# Mutating a minibinder against ClpC1

The target is the ATP-dependent Clp protease ATP-binding subunit ClpC1 from Posidoniimonas polymericola.

Target sequence: MVKPEKMTDRSRRVLAMAGEEANARGADAVEPQHLLLGLLRDQGLAQCALGNAAGLDYEKYSATLPHPNDQGGPQRELPFSEQSQSALDAAIEELSPLGHNYVGTEHLLLGLARESGGAESLDLASLGTSFSEIRAEVYGILGHDVPQ

Starting binder: MSEESKKKVKEVLEKLEEFKKEKEEKNGFVDEDDLLDFLLKLVPKISLEEQKELAKELYKLGYKLLSQTVFKRMVKKAGKSITYEEFKKEMKN

This is the structural model for those sequences.
Amino acid sequence: MVKPEKMTDRSRRVLAMAGEEANARGADAVEPQHLLLGLLRDQGLAQCALGNAAGLDYEKYSATLPHPNDQGGPQRELPFSEQSQSALDAAIEELSPLGHNYVGTEHLLLGLARESGGAESLDLASLGTSFSEIRAEVYGILGHDVPQ
Amino acid sequence: MSEESKKKVKEVLEKLEEFKKEKEEKNGFVDEDDLLDFLLKLVPKISLEEQKELAKELYKLGYKLLSQTVFKRMVKKAGKSITYEEFKKEMKN
């Protein structure tokens, strides 16, 4: 398995925030919904694309989830679930069509959206969007043509 | 808009382009989020009217993330909000 050499600082922060969201909810692993919350907390490209495609922001999405029952404890180091790992692997695959040599928040979003549409672990349709719509927004923001 | 205001908008765009070139040379890529972070340090230093013009110029140049973020920030300071469709209409005026 070939891994990219560079994950941007913002992408690392997104993953850390996903861990915080999982901890706040007492989860045993970082799940796709926690990755999405992390992306929505980041005030950049991924959050913009989600807003454009689905009208989502952190407050709207978090309101659809069970309230956190954070007991005020410190963050535990949590593994990524199988579905979250699949999303991260897919993010790496999204570098090539864009001609990128780094993993940015846009790739994390694309990987998450790609794996969620097929596995139903994160129901994009219930959020009013799809992988195709999110991909179109990301590519449009970056100024790239969407591959056929 | 005054000549001084037009000059301020032009100067911001020139600084953004210099930053972009510097990042390309250093890293071999330009992260759109880095461009946004850089730009947002400059935006508070210009007027709301200048921010509006900056957003329009950014849109014309293809910097869609930067344009949308600057414009939304500007209208929020006026106590308003804007939909994505309304933003797109404003940029095409």

All structures and outcomes here are computed predictions, not measurements.

## Trial 1: F29M

Predicted affinity decreases when F29M is made in the starting design, our first baseline. Binder F29 sits in a loop and rests against target Y102. Methionine keeps that contact and reaches target H100, but binder Y84 loses its packing on target E137. The flexible chain may be a poorer partner for tyrosine than a flat ring in this pose. F29 stays.

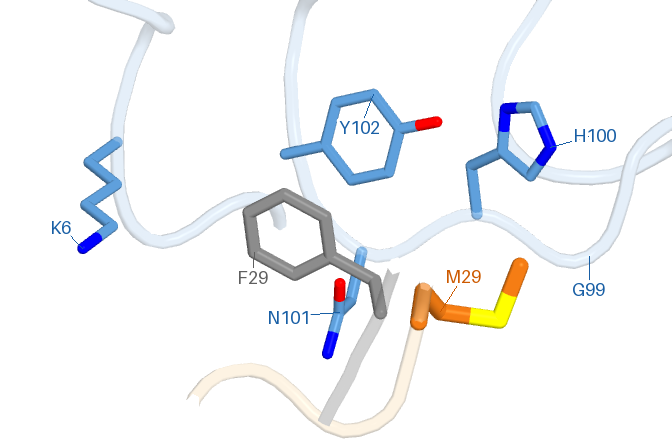
F29M near target H100, N101 and Y102, with the old side chain gray, the new one orange and target residues blue. Throughout, dashed lines are the polar contacts of just the one model drawn; only those that persist from model to model count as bonds in the text.

## Trial 2: Y84R

Y84R sends computed binding sharply down. In the binder's fifth helix, Y84 lies against target N52 and E137. Arginine could in principle pair with the glutamate, yet the model finds no reliable bound arrangement. The ring's packing may matter more here than an opposite charge, and the mutation is dropped.

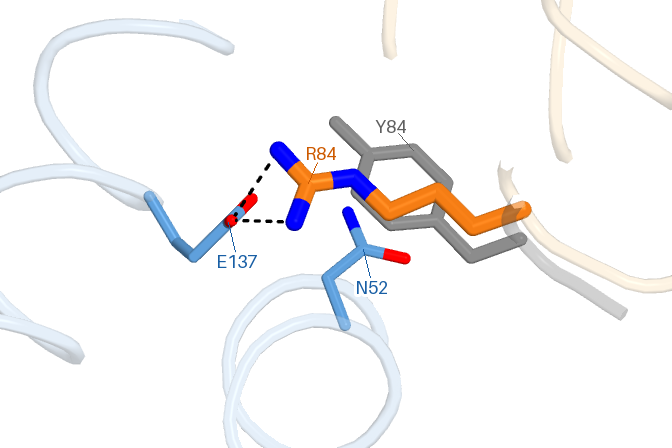
Y84R with target N52 and E137.

## Trial 3: D31S

With D31S, predicted affinity increases greatly. The binder's loop aspartate sits near target E106, placing negative charges together. Small, neutral serine removes that pairing and packs on target Y102, while the backbone of binder G28 gains a hydrogen bond to target N101.

Relief of repulsion probably lets the loop settle against the target, and the gain comes even though binder D33 loses its salt bridge to target R10. This design becomes the baseline.

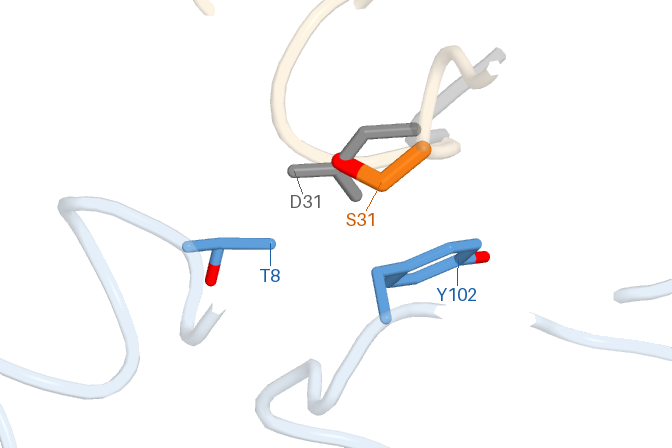
D31S with target T8 and Y102.

## Trial 4: K64V

Computed binding goes down with K64V. Lysine and valine at this position in the binder's fourth helix both pack on target I141, so the contacts do not explain the loss. The baseline keeps K64.

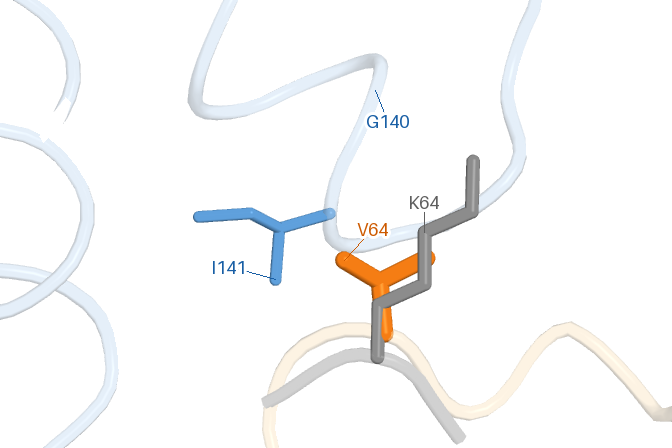
K64V beside target G140 and I141.

## Trial 5: S31R + L36Y + D37Y

This combination brings a large decrease in predicted affinity. In the baseline, binder S31 touches target Y102, while in the second helix L36 grazes target R10, Q43 and G44, and D37 forms a salt bridge with R10.

The mutant cannot be placed with confidence. Crowding and removal of the acid facing R10 are both plausible causes, but we cannot separate them. None of the mutations is kept.

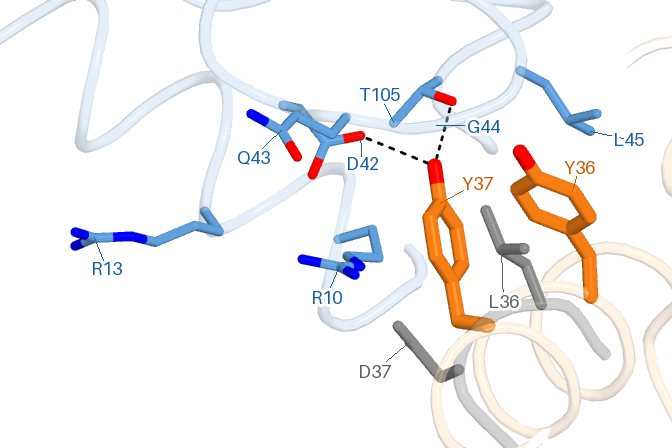
L36Y and D37Y near target R10, R13, Q43 and G44.

## Trial 6: G28H + D33N + Y84W

Computed binding goes far down with G28H + D33N + Y84W, and no dependable pose emerges. Binder D33, in the second helix, normally packs on target R10 and hydrogen-bonds to target T105 and the L45 backbone. Asparagine would ease its proximity to target D42 and E106, but it also changes its hydrogen-bonding pattern.

Meanwhile, histidine replaces the flexible binder glycine that bonds to target N101, and tryptophan lacks the hydroxyl with which binder Y84 can bond to target E137. Any of these could contribute, and the set is discarded.

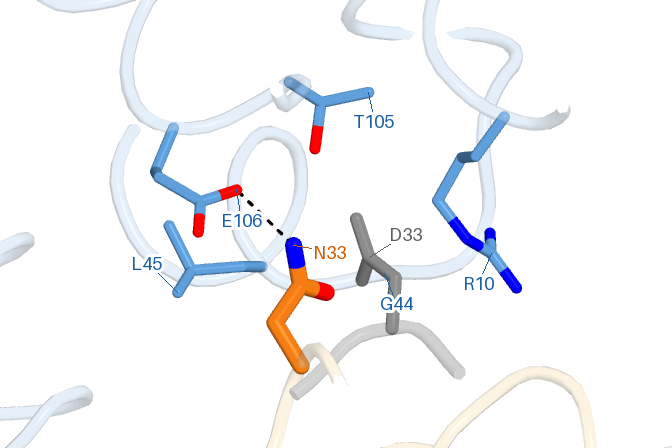
D33N among target R10, L45, T105 and E106.

## Trial 7: S31T + K64T + Y84N

Here predicted affinity decreases. Binder T31 still packs on target Y102, but T64 only brushes target G140 and I141, and N84 keeps target N52 while losing E137. Binder D33 regains its salt bridge to target R10, and binder G28 loses its bond to target N101.

Thinner contact at several sites may outweigh the restored charge pair. The baseline stands.

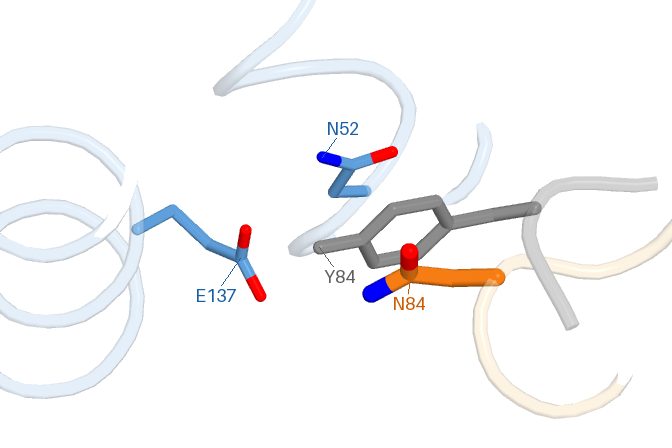
Y84N with target N52 and E137.

## Trial 8: N27R + L65F + Y84E

Together, these mutations drive computed binding steeply down. Binder position 27, in the first helix, has no consistent target contact with either residue. In the fourth helix, F65 retains leucine's packing on target L45 and C48 and extends to G44 and I141.

Binder E84, however, replaces packing and a hydrogen bond to target E137 with a nearby like charge. Repulsion is a reasonable suspect, although the larger F65 could also fit poorly. The set is not carried forward.

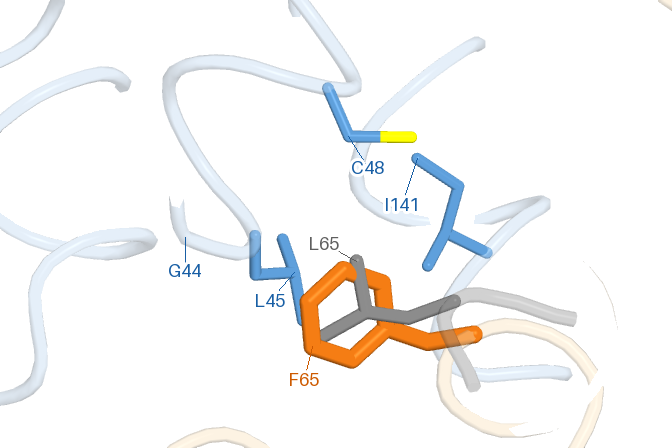
L65F among target G44, L45, C48 and I141.

## Trial 9: E32I

Predicted affinity decreases substantially with E32I. Binder E32, in the second helix, packs on target L45 and L142, apparently natural partners for isoleucine. I32 keeps these contacts, and binder L65 gains target I141, but the bond from binder G28 to target N101 disappears.

The substitution may disturb the neighbouring loop in this pose, though the contacts leave the size of the loss unexplained. E32 remains.

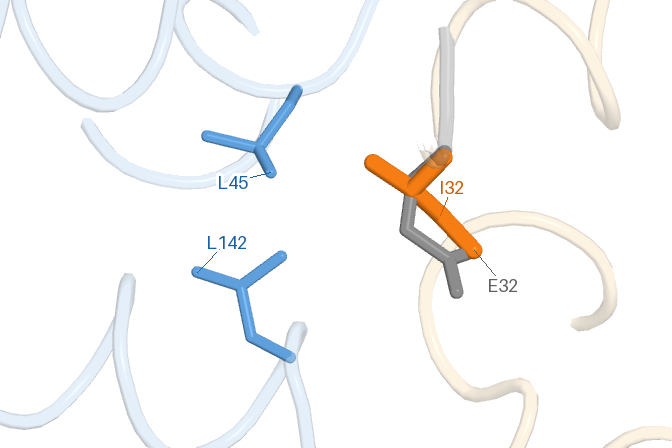
E32I against target L45 and L142.

## Trial 10: L36F

L36F makes computed binding go down markedly. Binder L36 only skims target R10, Q43 and G44, which might suggest space to fill. With phenylalanine, however, the model loses any convincing pose.

A rigid ring may simply not fit here, which would be consistent with the result for the set containing L36Y. Leucine is retained.

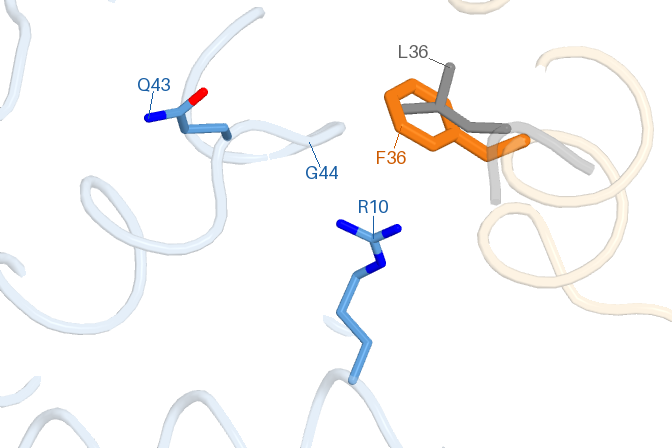
L36F near target R10, Q43 and G44.

## Trial 11: S31D + D33E + K72L

A large decrease in predicted affinity follows these mutations, with no trustworthy complex to inspect. S31D restores the acid that sat near target E106. D33E lengthens a side chain whose bonds to target T105 and the L45 backbone probably depend on its reach. Binder K72, in the fourth helix, has no lasting target contact to lose.

Trial 3 already counts against D31, so the other mutations cannot be judged individually. The baseline is unchanged.

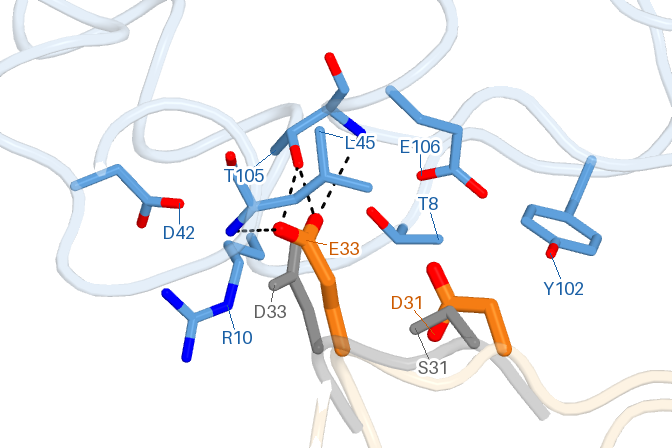
S31D and D33E near target R10, Y102, T105 and E106.

## Trial 12: E32D

With E32D, computed binding stays about the same. The shorter acid gives up firm packing on target L45 and L142, only lightly touching them and I141, while binder Q68 gains contact with target C48.

Close packing at binder position 32 therefore seems dispensable in this pose, or is compensated elsewhere. The baseline keeps E32.

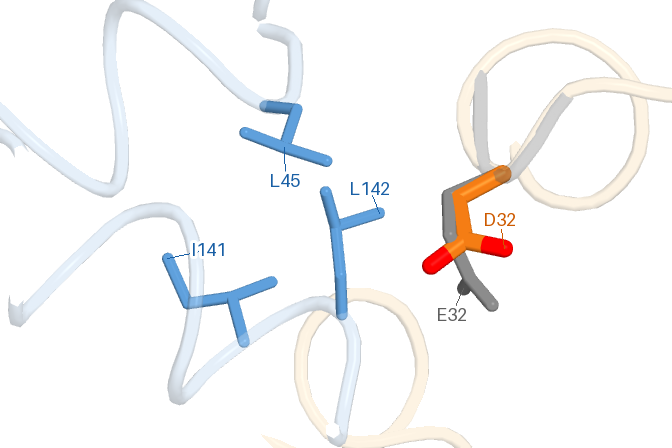
E32D near target L45, I141 and L142.

## Trial 13: E32K

Predicted affinity decreases strongly with E32K. The lysine packs on target L45 and L142 and adds I141. Elsewhere, binder G28 loses its bond to target N101, and binder Y84 stops packing on target E137.

Both E32I and E32K remove the acid and lose the loop bond, whereas E32D does neither. This suggests that an acid helps maintain this particular pose, and lysine is not adopted.

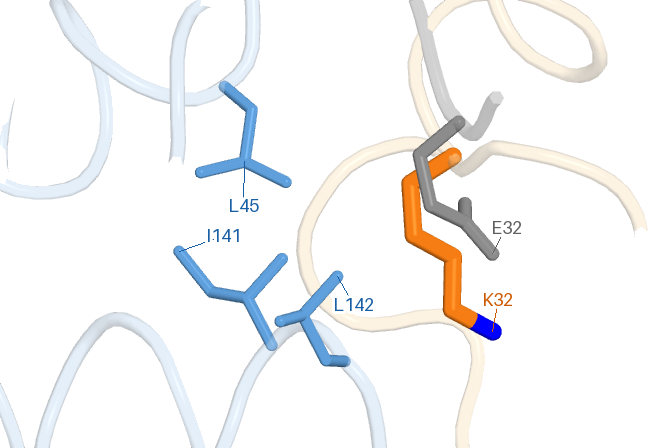
E32K against target L45, I141 and L142.

## Trial 14: S31D + E32D + L40V

Computed binding goes down a long way with this set, and the binder's placement becomes uncertain. E32D is neutral alone, and binder L40, in the second helix, makes no stable target contact.

Returning an acid to binder position 31, near target E106, is the likeliest cause. L40V could also alter the binder's own packing. All are discarded.

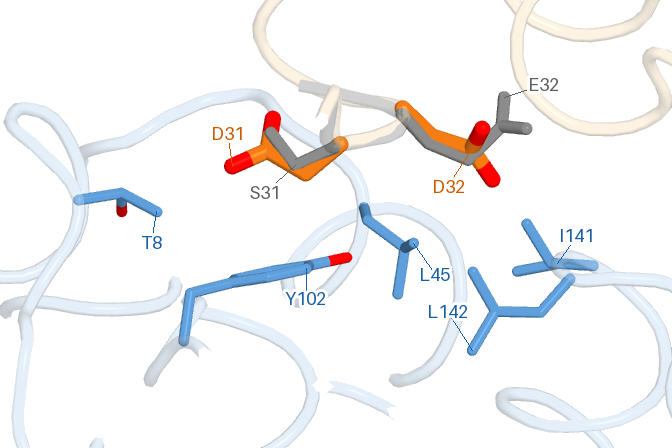
S31D and E32D near target L45, Y102 and L142.

## Trial 15: N27S + V30G + D33S

These mutations produce a steep decrease in predicted affinity and leave no credible pose. Binder N27 has no regular target contact, and V30 only brushes target Y102, but glycine could loosen the loop.

Serine at binder position 33 may be too short for aspartate's hydrogen bonds. Every tested replacement of D33 comes with other mutations, so its importance remains an inference. The baseline holds.

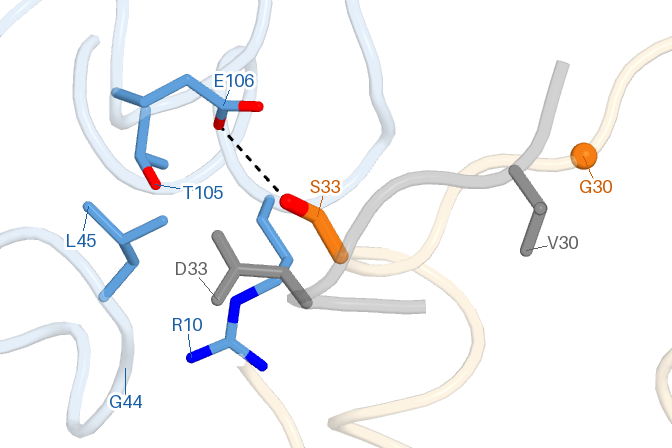
V30G and D33S with target R10, L45, T105 and E106.

## Trial 16: F29M + E32I + K64V

Computed binding goes up with F29M + E32I + K64V, and this design becomes the baseline. The binder shifts on the target. M29 now packs on target H100 and N101 as well as Y102, and I32 extends from target L45 and L142 to D145 and V146. V64 leaves target I141 for H144 and bonds through its backbone to D145.

Binder N27 takes over from G28 in making a backbone hydrogen bond to target N101. Binder D33 gains packing and a hydrogen bond with target T8, loses its bond to the L45 backbone, and moves away from the like charge of D42.

Each mutation lowered predicted affinity alone, although F29M was tested before D31S was present. Together they appear to support a different pose, so the credit belongs to the combination.

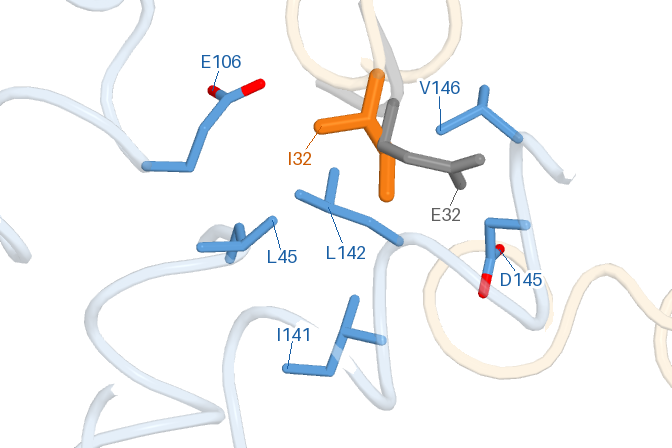
E32I among target L45, L142, D145 and V146.

## Trial 17: I32R

Predicted affinity decreases with I32R. Arginine still packs on target L45 and L142 and adds a hydrogen bond to the L142 backbone. It loses contact with target D145 and V146, however, and binder L66 loses its backbone bond to D145.

A compact hydrophobic side chain seems better suited to holding this end of the target in the shifted pose. I32 stays.

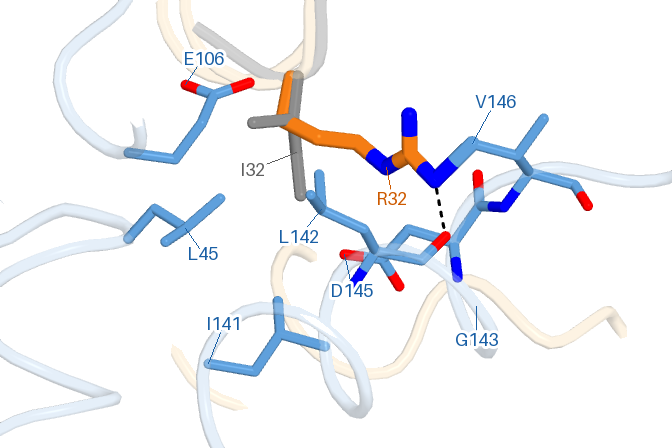
I32R near target L45, L142, D145 and V146.

## The final design

The best design comes from trial 16 and carries F29M + D31S + E32I + K64V. Its predicted affinity is far above the starting design's, and its interface is modelled with confidence.

Final binder: MSEESKKKVKEVLEKLEEFKKEKEEKNGMVSIDDLLDFLLKLVPKISLEEQKELAKELYKLGYVLLSQTVFKRMVKKAGKSITYEEFKKEMKN

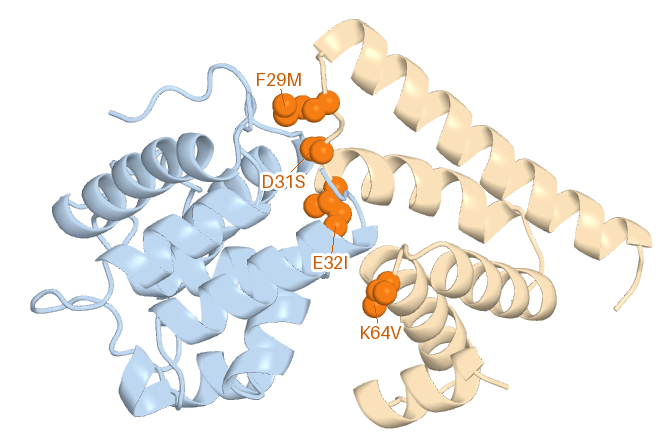
The final complex, with the target pale blue, the binder pale orange and side chains that differ from the start shown as orange spheres.

## What this target wants from a binder

The predictions favor a binder loop that lies along target H100, N101 and Y102. In the final pose, M29 supplies packing, the N27 backbone supplies a hydrogen bond, and position 31 is small and neutral. Serine there is the clearest single gain, and an acid near target E106 is best avoided.

In the binder's second helix, they favor keeping D33 for hydrogen bonds to target T8 and T105, and D37 for salt bridges to target R10 and R13, although neither was mutated alone. Between them, position 36 prefers leucine to an aromatic ring.

Binder I32 and L65 provide hydrophobic cover for target L45, with I32 also reaching L142 and V146, and L65 reaching C48 and I141. Binder V64 packs on target H144, and the backbone at positions 64 to 66 bonds to target D145. Binder Y84 is not among the final contacts, but every earlier design that replaced it lost predicted affinity.

Position 32 depends on the pose: the predictions favor an acid before the shift and isoleucine when M29 and V64 accompany it. They disfavor the long, positively charged side chains tried there in either setting.